The surface covered by the binder lay near the N terminus of the target, a Rieske domain-containing protein from Tepidibacillus. It consisted of helices and a connecting loop, rich in nonpolar side chains with charged ones scattered among them. The binder was a 64-residue miniprotein of three helices. All structures and binding effects described here were computed rather than measured, and they may be mistaken.

Target sequence: MNRAEFLSQMKKSLLEAAKEFVSPLIEEDVEKIDQLFDEMTGVKRHTLGHLHPKAFIGVKDLFLENRSISLYSNGEEMKALDKTCPICHTFIQWIPFEKKLICLACNKQYFIEKNEGQFVPKFYPLKEKDGKWFVLIEKM

Starting binder sequence: QSIIEELEKEIKRLYKKIKKMANKKSSKFLNAVRALMNFASGDEKFYEFVQEFLKIILKRLQKN

At the outset, the binder's Ile18, Ser26, Phe29, Ile57 and Leu61 surrounded target Phe21, while its Phe46, Phe49 and Phe53 lined up along the third helix against other nonpolar target residues. Every change was made in the binder, and each mutant was compared with the template, meaning the best design up to that point.

Once glutamine was introduced in place of Phe53, the binder was predicted to become much weaker. The ring had rested against target Leu14, Ala18 and Ile33, and the mutant could not be placed reliably on the target. A polar amide was probably a poor occupant of so greasy a site.

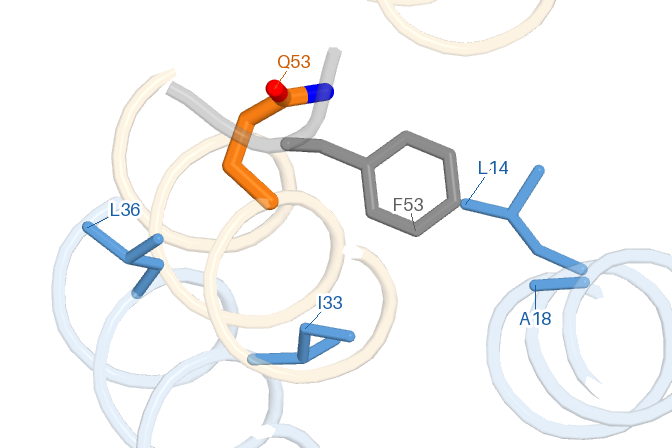
Glutamine (orange) in place of Phe53 (gray), overlaid on the template's pose, with target Leu14, Ala18, Ile33 and Leu36 (blue). The close-ups each come from a single predicted structure, whose polar contacts are dashed; the discussion ignores those that don't recur across predictions.

Leucine in place of Tyr15, alanine in place of Ser26, isoleucine in place of Phe49 and glutamine in place of Asn64 yielded a binder predicted to grip the target more firmly. Position 15 made no lasting contact in either form, and Ala26 stayed against target Phe21. The smaller Ile49 gave up target Leu14, Ile33 and Phe37, kept Leu36 and Met40, and added Glu39, while the binder's Phe29 and Ala32 now reached target Leu14. At the tail, Gln64 hydrogen-bonded to target Ser23 and the backbone of Phe21, where asparagine had found no steady partner. No single change could be credited, and all four were carried into the new template.

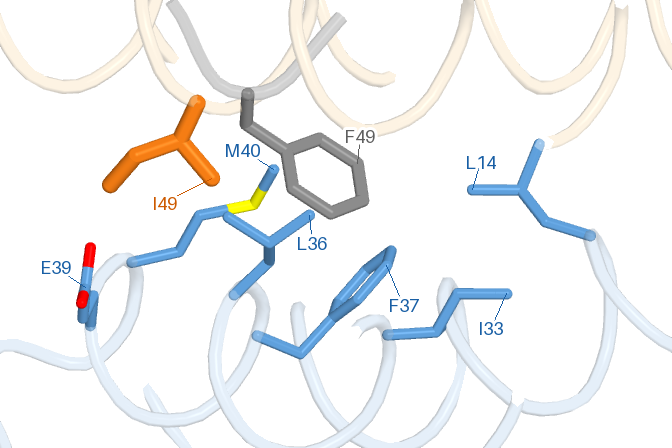
Isoleucine in place of Phe49, with target Leu14, Ile33, Leu36, Phe37, Glu39 and Met40.

Methionine in place of Phe29, within the binder's second helix, strongly disfavored binding in the model. It still touched target Ala17 and Phe21 but lost Leu14 and Ala18, and the binder's Phe53 parted from target Phe37. A flexible chain apparently could not cover the area spanned by a flat ring.

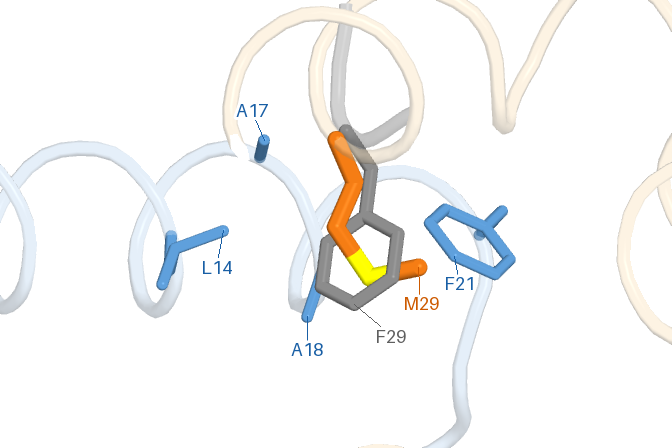
Methionine in place of Phe29, with target Leu14, Ala17, Ala18 and Phe21.

The combination of histidine in place of Ala22, tryptophan in place of Phe29, lysine in place of Leu36 and glutamate in place of Gln64 hurt predicted binding badly. No dependable complex emerged. Larger rings may have crowded target Phe21, and the lysine put a charge where leucine had met target Met10, but these effects could not be separated.

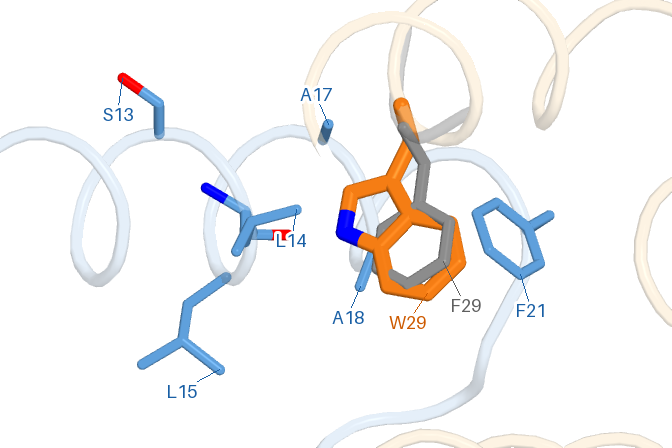
Tryptophan in place of Phe29, overlaid on the template's pose, with target Leu14, Ala17, Ala18 and Phe21.

Where alanine was put in place of Lys63, the computed affinity was essentially preserved. Neither side chain, at the end of the third helix, engaged the target steadily. The template kept its lysine.

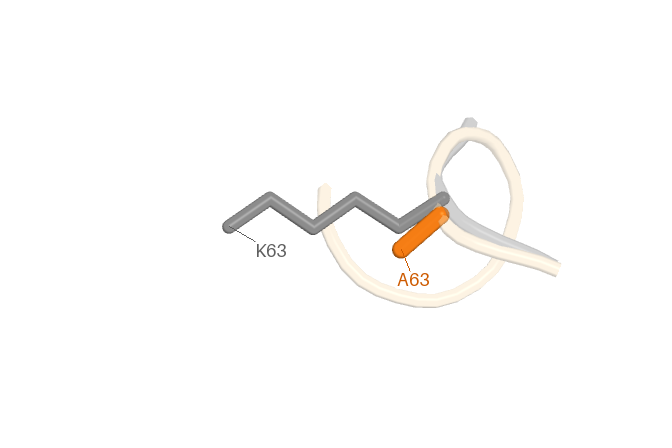
Alanine in place of Lys63, with no target residue near enough to draw.

Aspartate in place of Phe46, applied to the template, yielded a tighter binder in the prediction. The ring, early in the third helix, had touched target Leu7 and Met40. Aspartate kept the contact with Met40 and formed a salt bridge with target Arg3, and the binder's Phe39 also reached Met40. Charge pairing seemed to be worth more here than nonpolar bulk, and this mutant became the template.

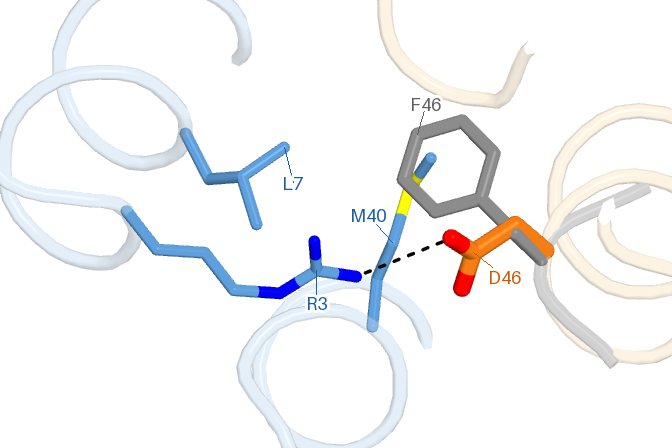
Aspartate in place of Phe46, with target Arg3, Leu7 and Met40.

Once arginine was introduced in place of Ala26, leucine in place of Asp46, isoleucine in place of Phe53 and glutamine in place of Arg60, the modelled binding became far weaker. Arg26 only grazed target Phe21, and Ile53 lost target Leu14 and Ile33. The salt bridge to target Arg3 vanished, and that from position 60 to target Asp29 gave way to a hydrogen bond. Any of these losses could have contributed.

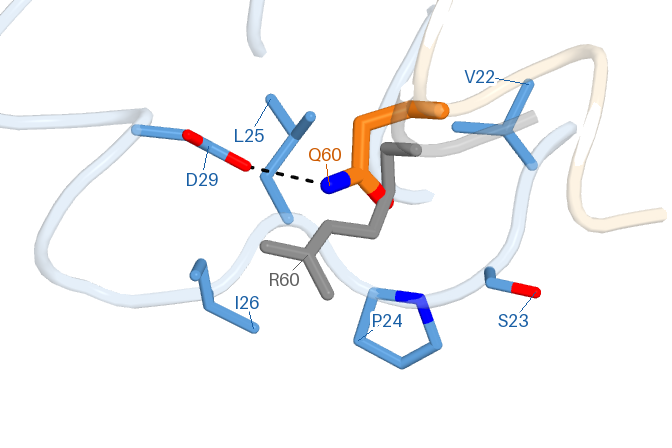
Glutamine in place of Arg60, with target Val22, Leu25, Ile26 and Asp29.

Arginine in place of both Lys20 and Lys25, alanine in place of Val33 and leucine in place of Asp46 yielded a binder expected to grip much less firmly. The first three positions had little or no contact with the target before or after. Leu46 stayed against target Met40 but could not pair with Arg3, making it a plausible, though unproven, cause. The binder's Phe29 also lost target Ala18, and its Ile57 lost target Phe21 and Leu25.

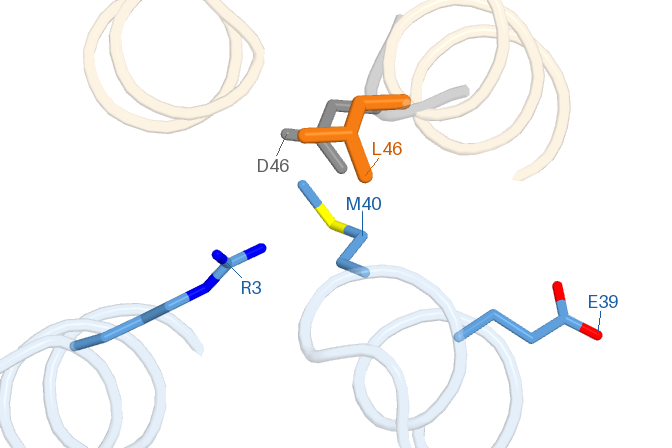
Leucine in place of Asp46, with target Arg3, Glu39 and Met40.

Leucine in place of Phe29, within the binding region, was computed to disfavor binding strongly. It retained target Leu14, Ala17 and Phe21 but, like methionine, fell short of Ala18, and the binder's Phe53 again lost target Phe37. A salt bridge gained between binder Lys28 and target Glu20 did not compensate. Nonpolar character alone therefore seemed insufficient at position 29.

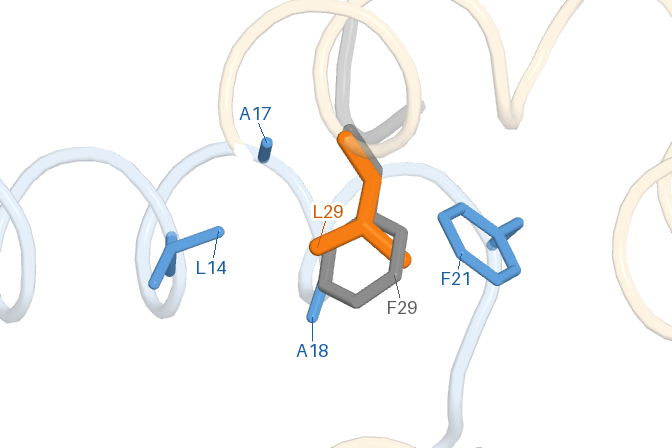
Leucine in place of Phe29, with target Leu14, Ala17, Ala18 and Phe21.

The change to valine in place of Lys25 hurt predicted binding severely, leaving no trustworthy binding arrangement. The lysine had only brushed target Glu20 and Phe21, so contacts did not explain the size of the loss. Removing a positive charge near the glutamate, or placing a β-branched residue in the second helix, may have mattered.

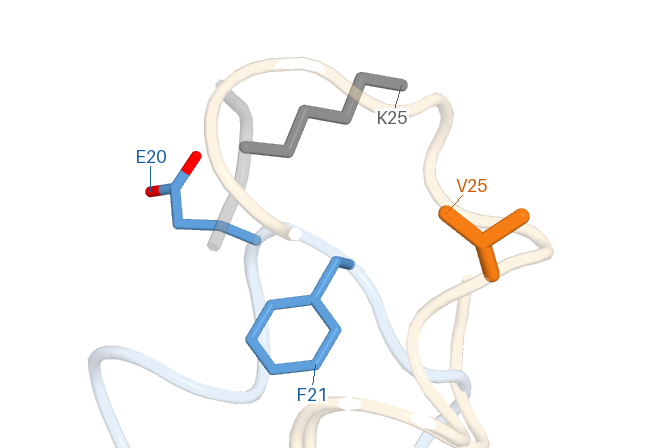
Valine in place of Lys25, overlaid on the template's pose, with target Glu20 and Phe21.

Where aspartate was put in place of Lys25, glycine in place of Ala32, glutamate in place of Lys45 and isoleucine in place of Leu61, the computed affinity fell sharply. The complex could not be modelled with confidence. Lys45 had formed a salt bridge with target Glu39, so the mutant probably set like charges together both there and near target Glu20. Glycine also removed the methyl group that had touched target Leu14, while the part played by Ile61, beside target Phe21, was unclear.

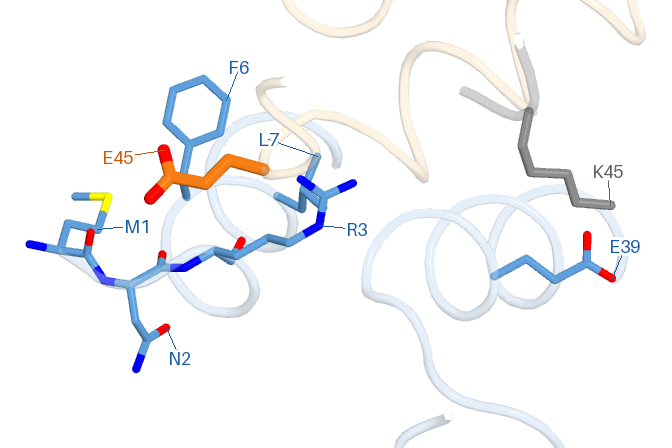
Glutamate in place of Lys45, overlaid on the template's pose, with target Arg3, Phe6, Leu7 and Glu39.

Tyrosine in place of Leu36, asparagine in place of Phe53, aspartate in place of Leu61 and methionine in place of Gln64, applied together, yielded a far looser binder in the model. No convincing complex was found. The first three brought polar groups to nonpolar sites, around target Met10, Leu14 and Phe21 respectively, and methionine lacked the amide available to Gln64 for hydrogen bonding. The blame could not be apportioned.

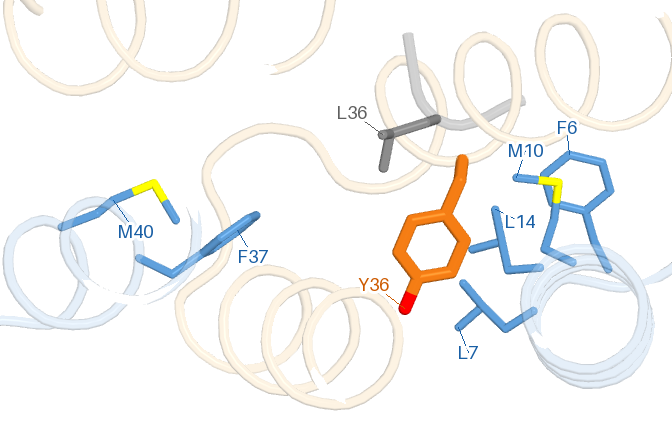
Tyrosine in place of Leu36, with target Met10, Leu14, Phe37 and Met40.

Once threonine was introduced in place of Ala35, isoleucine in place of Phe39, serine in place of Ile49 and arginine in place of Gln64, the binder was predicted to become weaker. Thr35 settled against target Phe6 and Met10, and Ile39 made a backbone hydrogen bond to target Arg3 but no longer reached Met40. Ser49 lost target Glu39, and Arg64 kept none of the tail's hydrogen bonds. The losses apparently outweighed the gains.

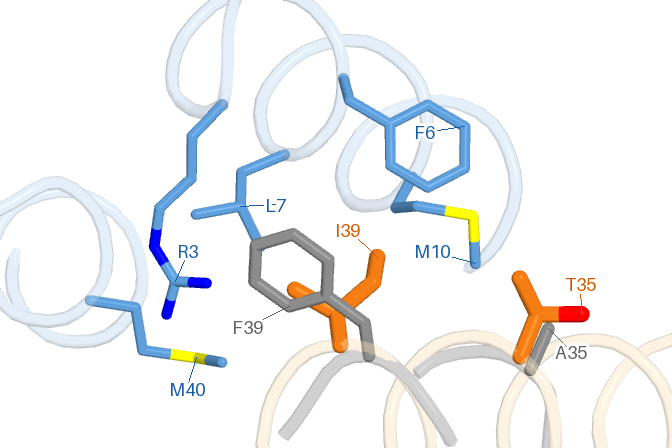
Isoleucine in place of Phe39 and threonine in place of Ala35, with target Arg3, Phe6, Leu7, Met10 and Met40.

Arginine in place of Lys25, this time alone, yielded a binder expected to grip about as firmly as the template. It lay more fully against target Phe21 and conserved the positive charge, which may explain why it was tolerated where valine was not. The change was not carried forward.

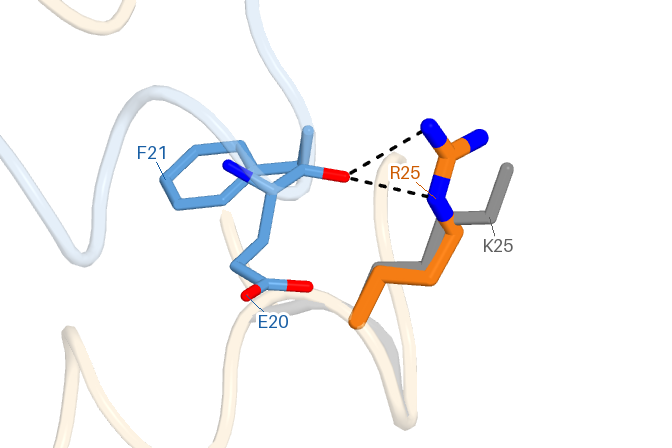
Arginine in place of Lys25, with target Glu20 and Phe21.

Aspartate in place of Arg60, within the third helix, greatly disfavored predicted binding. The arginine had stretched along target Leu25 and Ile26 and paired with Asp29, whereas the mutant had no reliable placement. A short acidic side chain would be expected to forfeit that nonpolar contact and repel the target's aspartate.

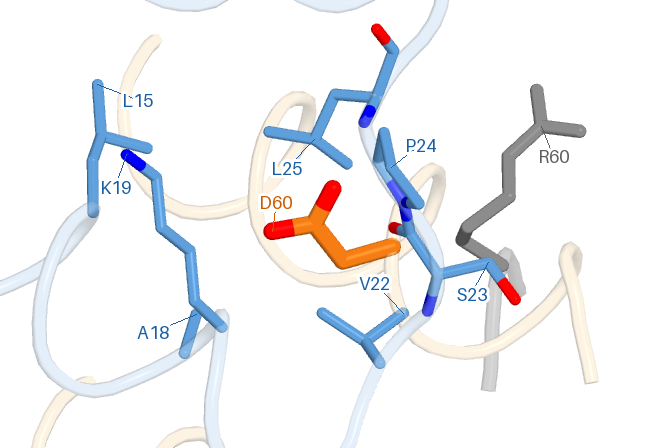
Aspartate in place of Arg60, overlaid on the template's pose, with target Ala18, Val22, Ser23 and Leu25.

The combination of leucine in place of Phe29, isoleucine in place of Ala32, leucine in place of Glu52 and asparagine in place of Gln64 hurt computed binding badly. Leu29 missed target Ala17 and Ala18, and Asn64 held target Ser23 but not the backbone of Phe21. Ile32 added target Ser13, and Leu52 touched target Leu36 as glutamate had. Leucine at position 29 had been very costly alone, and its companions evidently did not rescue it.

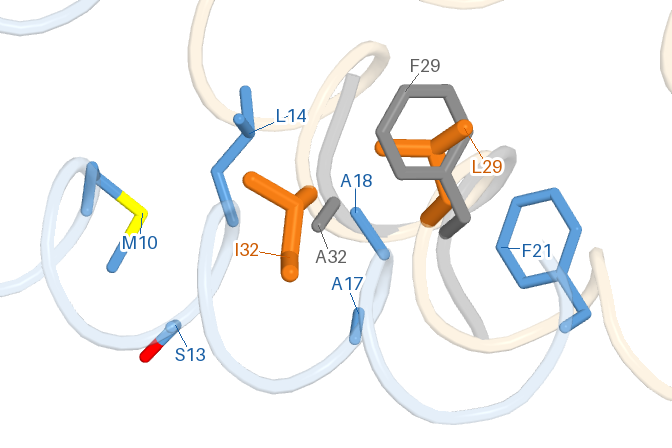
Leucine in place of Phe29 and isoleucine in place of Ala32, with target Ser13, Leu14, Ala17, Ala18 and Phe21.

Where aspartate was put in place of both Ile18 and Ala26, and leucine in place of both Phe39 and Ile49, the predicted affinity dropped steeply. The binding arrangement became uncertain. Positions 18 and 26 had flanked target Phe21, where carboxylates would probably be costly to bury. The leucines altered side chains that had met target Met40, but their separate effects were unknown.

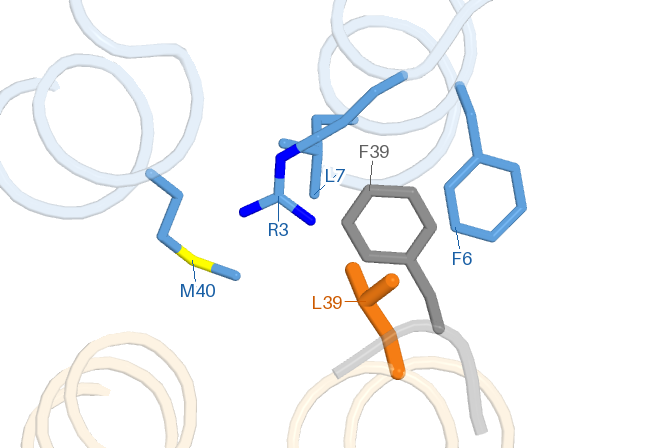
Leucine in place of Phe39, with target Arg3, Phe6, Leu7 and Met40.

Tyrosine in place of Ile18, methionine in place of Lys25, glutamate in place of Phe53 and arginine in place of Ile56, applied to the template, yielded a much looser modelled binder. Again no credible complex resulted. Positions 53 and 56 had both touched target Ile33, and charges probably suited that nonpolar neighbor poorly. The other changes, both near target Phe21, may have added to the damage.

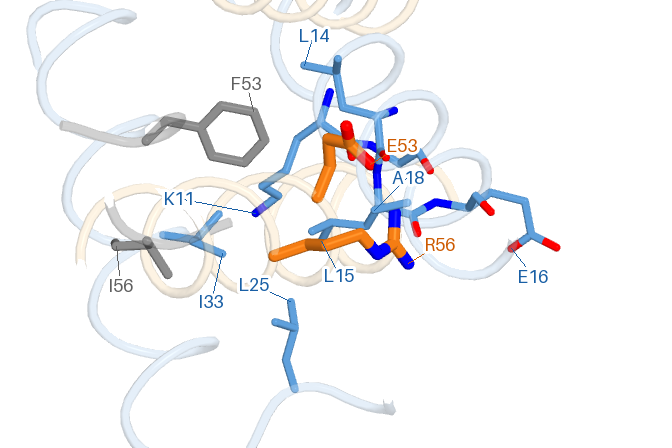
Glutamate in place of Phe53 and arginine in place of Ile56, overlaid on the template's pose, with target Leu14, Ala18, Leu25 and Ile33.

Once leucine was introduced in place of Lys25, the binder was predicted to become far weaker, with no well-defined position on the target. Leucine suits helices, so β-branching could not account for both this result and that with valine. Loss of the positive charge near target Glu20 was the more consistent inference, although the lysine's faint contacts offered little direct support.

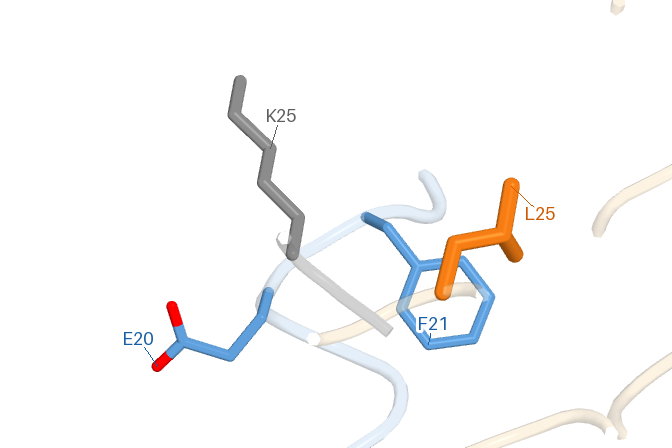
Leucine in place of Lys25, overlaid on the template's pose, with target Glu20 and Phe21.

The best design overall was the template carrying Leu15, Ala26, Asp46, Ile49 and Gln64. It was predicted to bind far better than the starting design, with a confidently modelled interface.

Final binder sequence: QSIIEELEKEIKRLLKKIKKMANKKASKFLNAVRALMNFASGDEKDYEIVQEFLKIILKRLQKQ

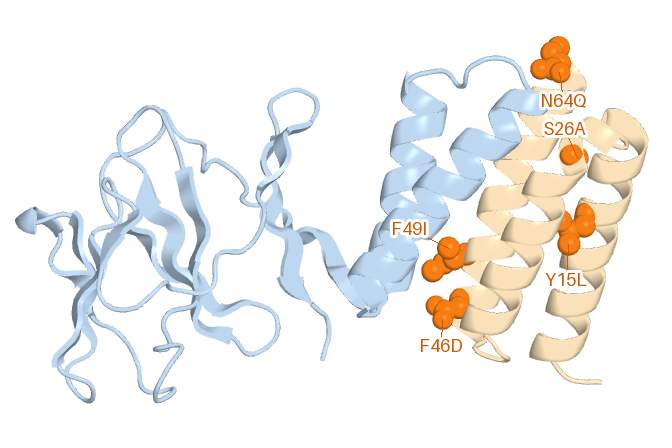
The final complex, with the target in pale blue, the binder in pale orange and side chains that differ from the start as orange spheres.

The predictions favored a nonpolar center with matched charges around it. The center rested on phenylalanine at binder positions 29 and 53, both against target Leu14. Methionine or leucine at 29 and glutamine at 53 were each very costly alone. Nonpolar side chains at binder positions 18, 22, 26, 57 and 61 enclosed target Phe21, and the binder's Leu36, Phe39 and Ile49 covered the region around target Met40, although these assignments rested on contacts and combined changes.

Around that center, the predictions favored aspartate at binder position 46 facing target Arg3, arginine at 60 facing target Asp29, and lysine or arginine at 25 near target Glu20. The binder's Lys45, paired with target Glu39, and its Gln64, hydrogen-bonded to the target loop, belonged to the best design but were never tested alone. The changes to avoid were polar groups in the center, smaller substitutes for the ring at position 29, acidic side chains facing the target's own, and nonpolar replacements for the charge at position 25.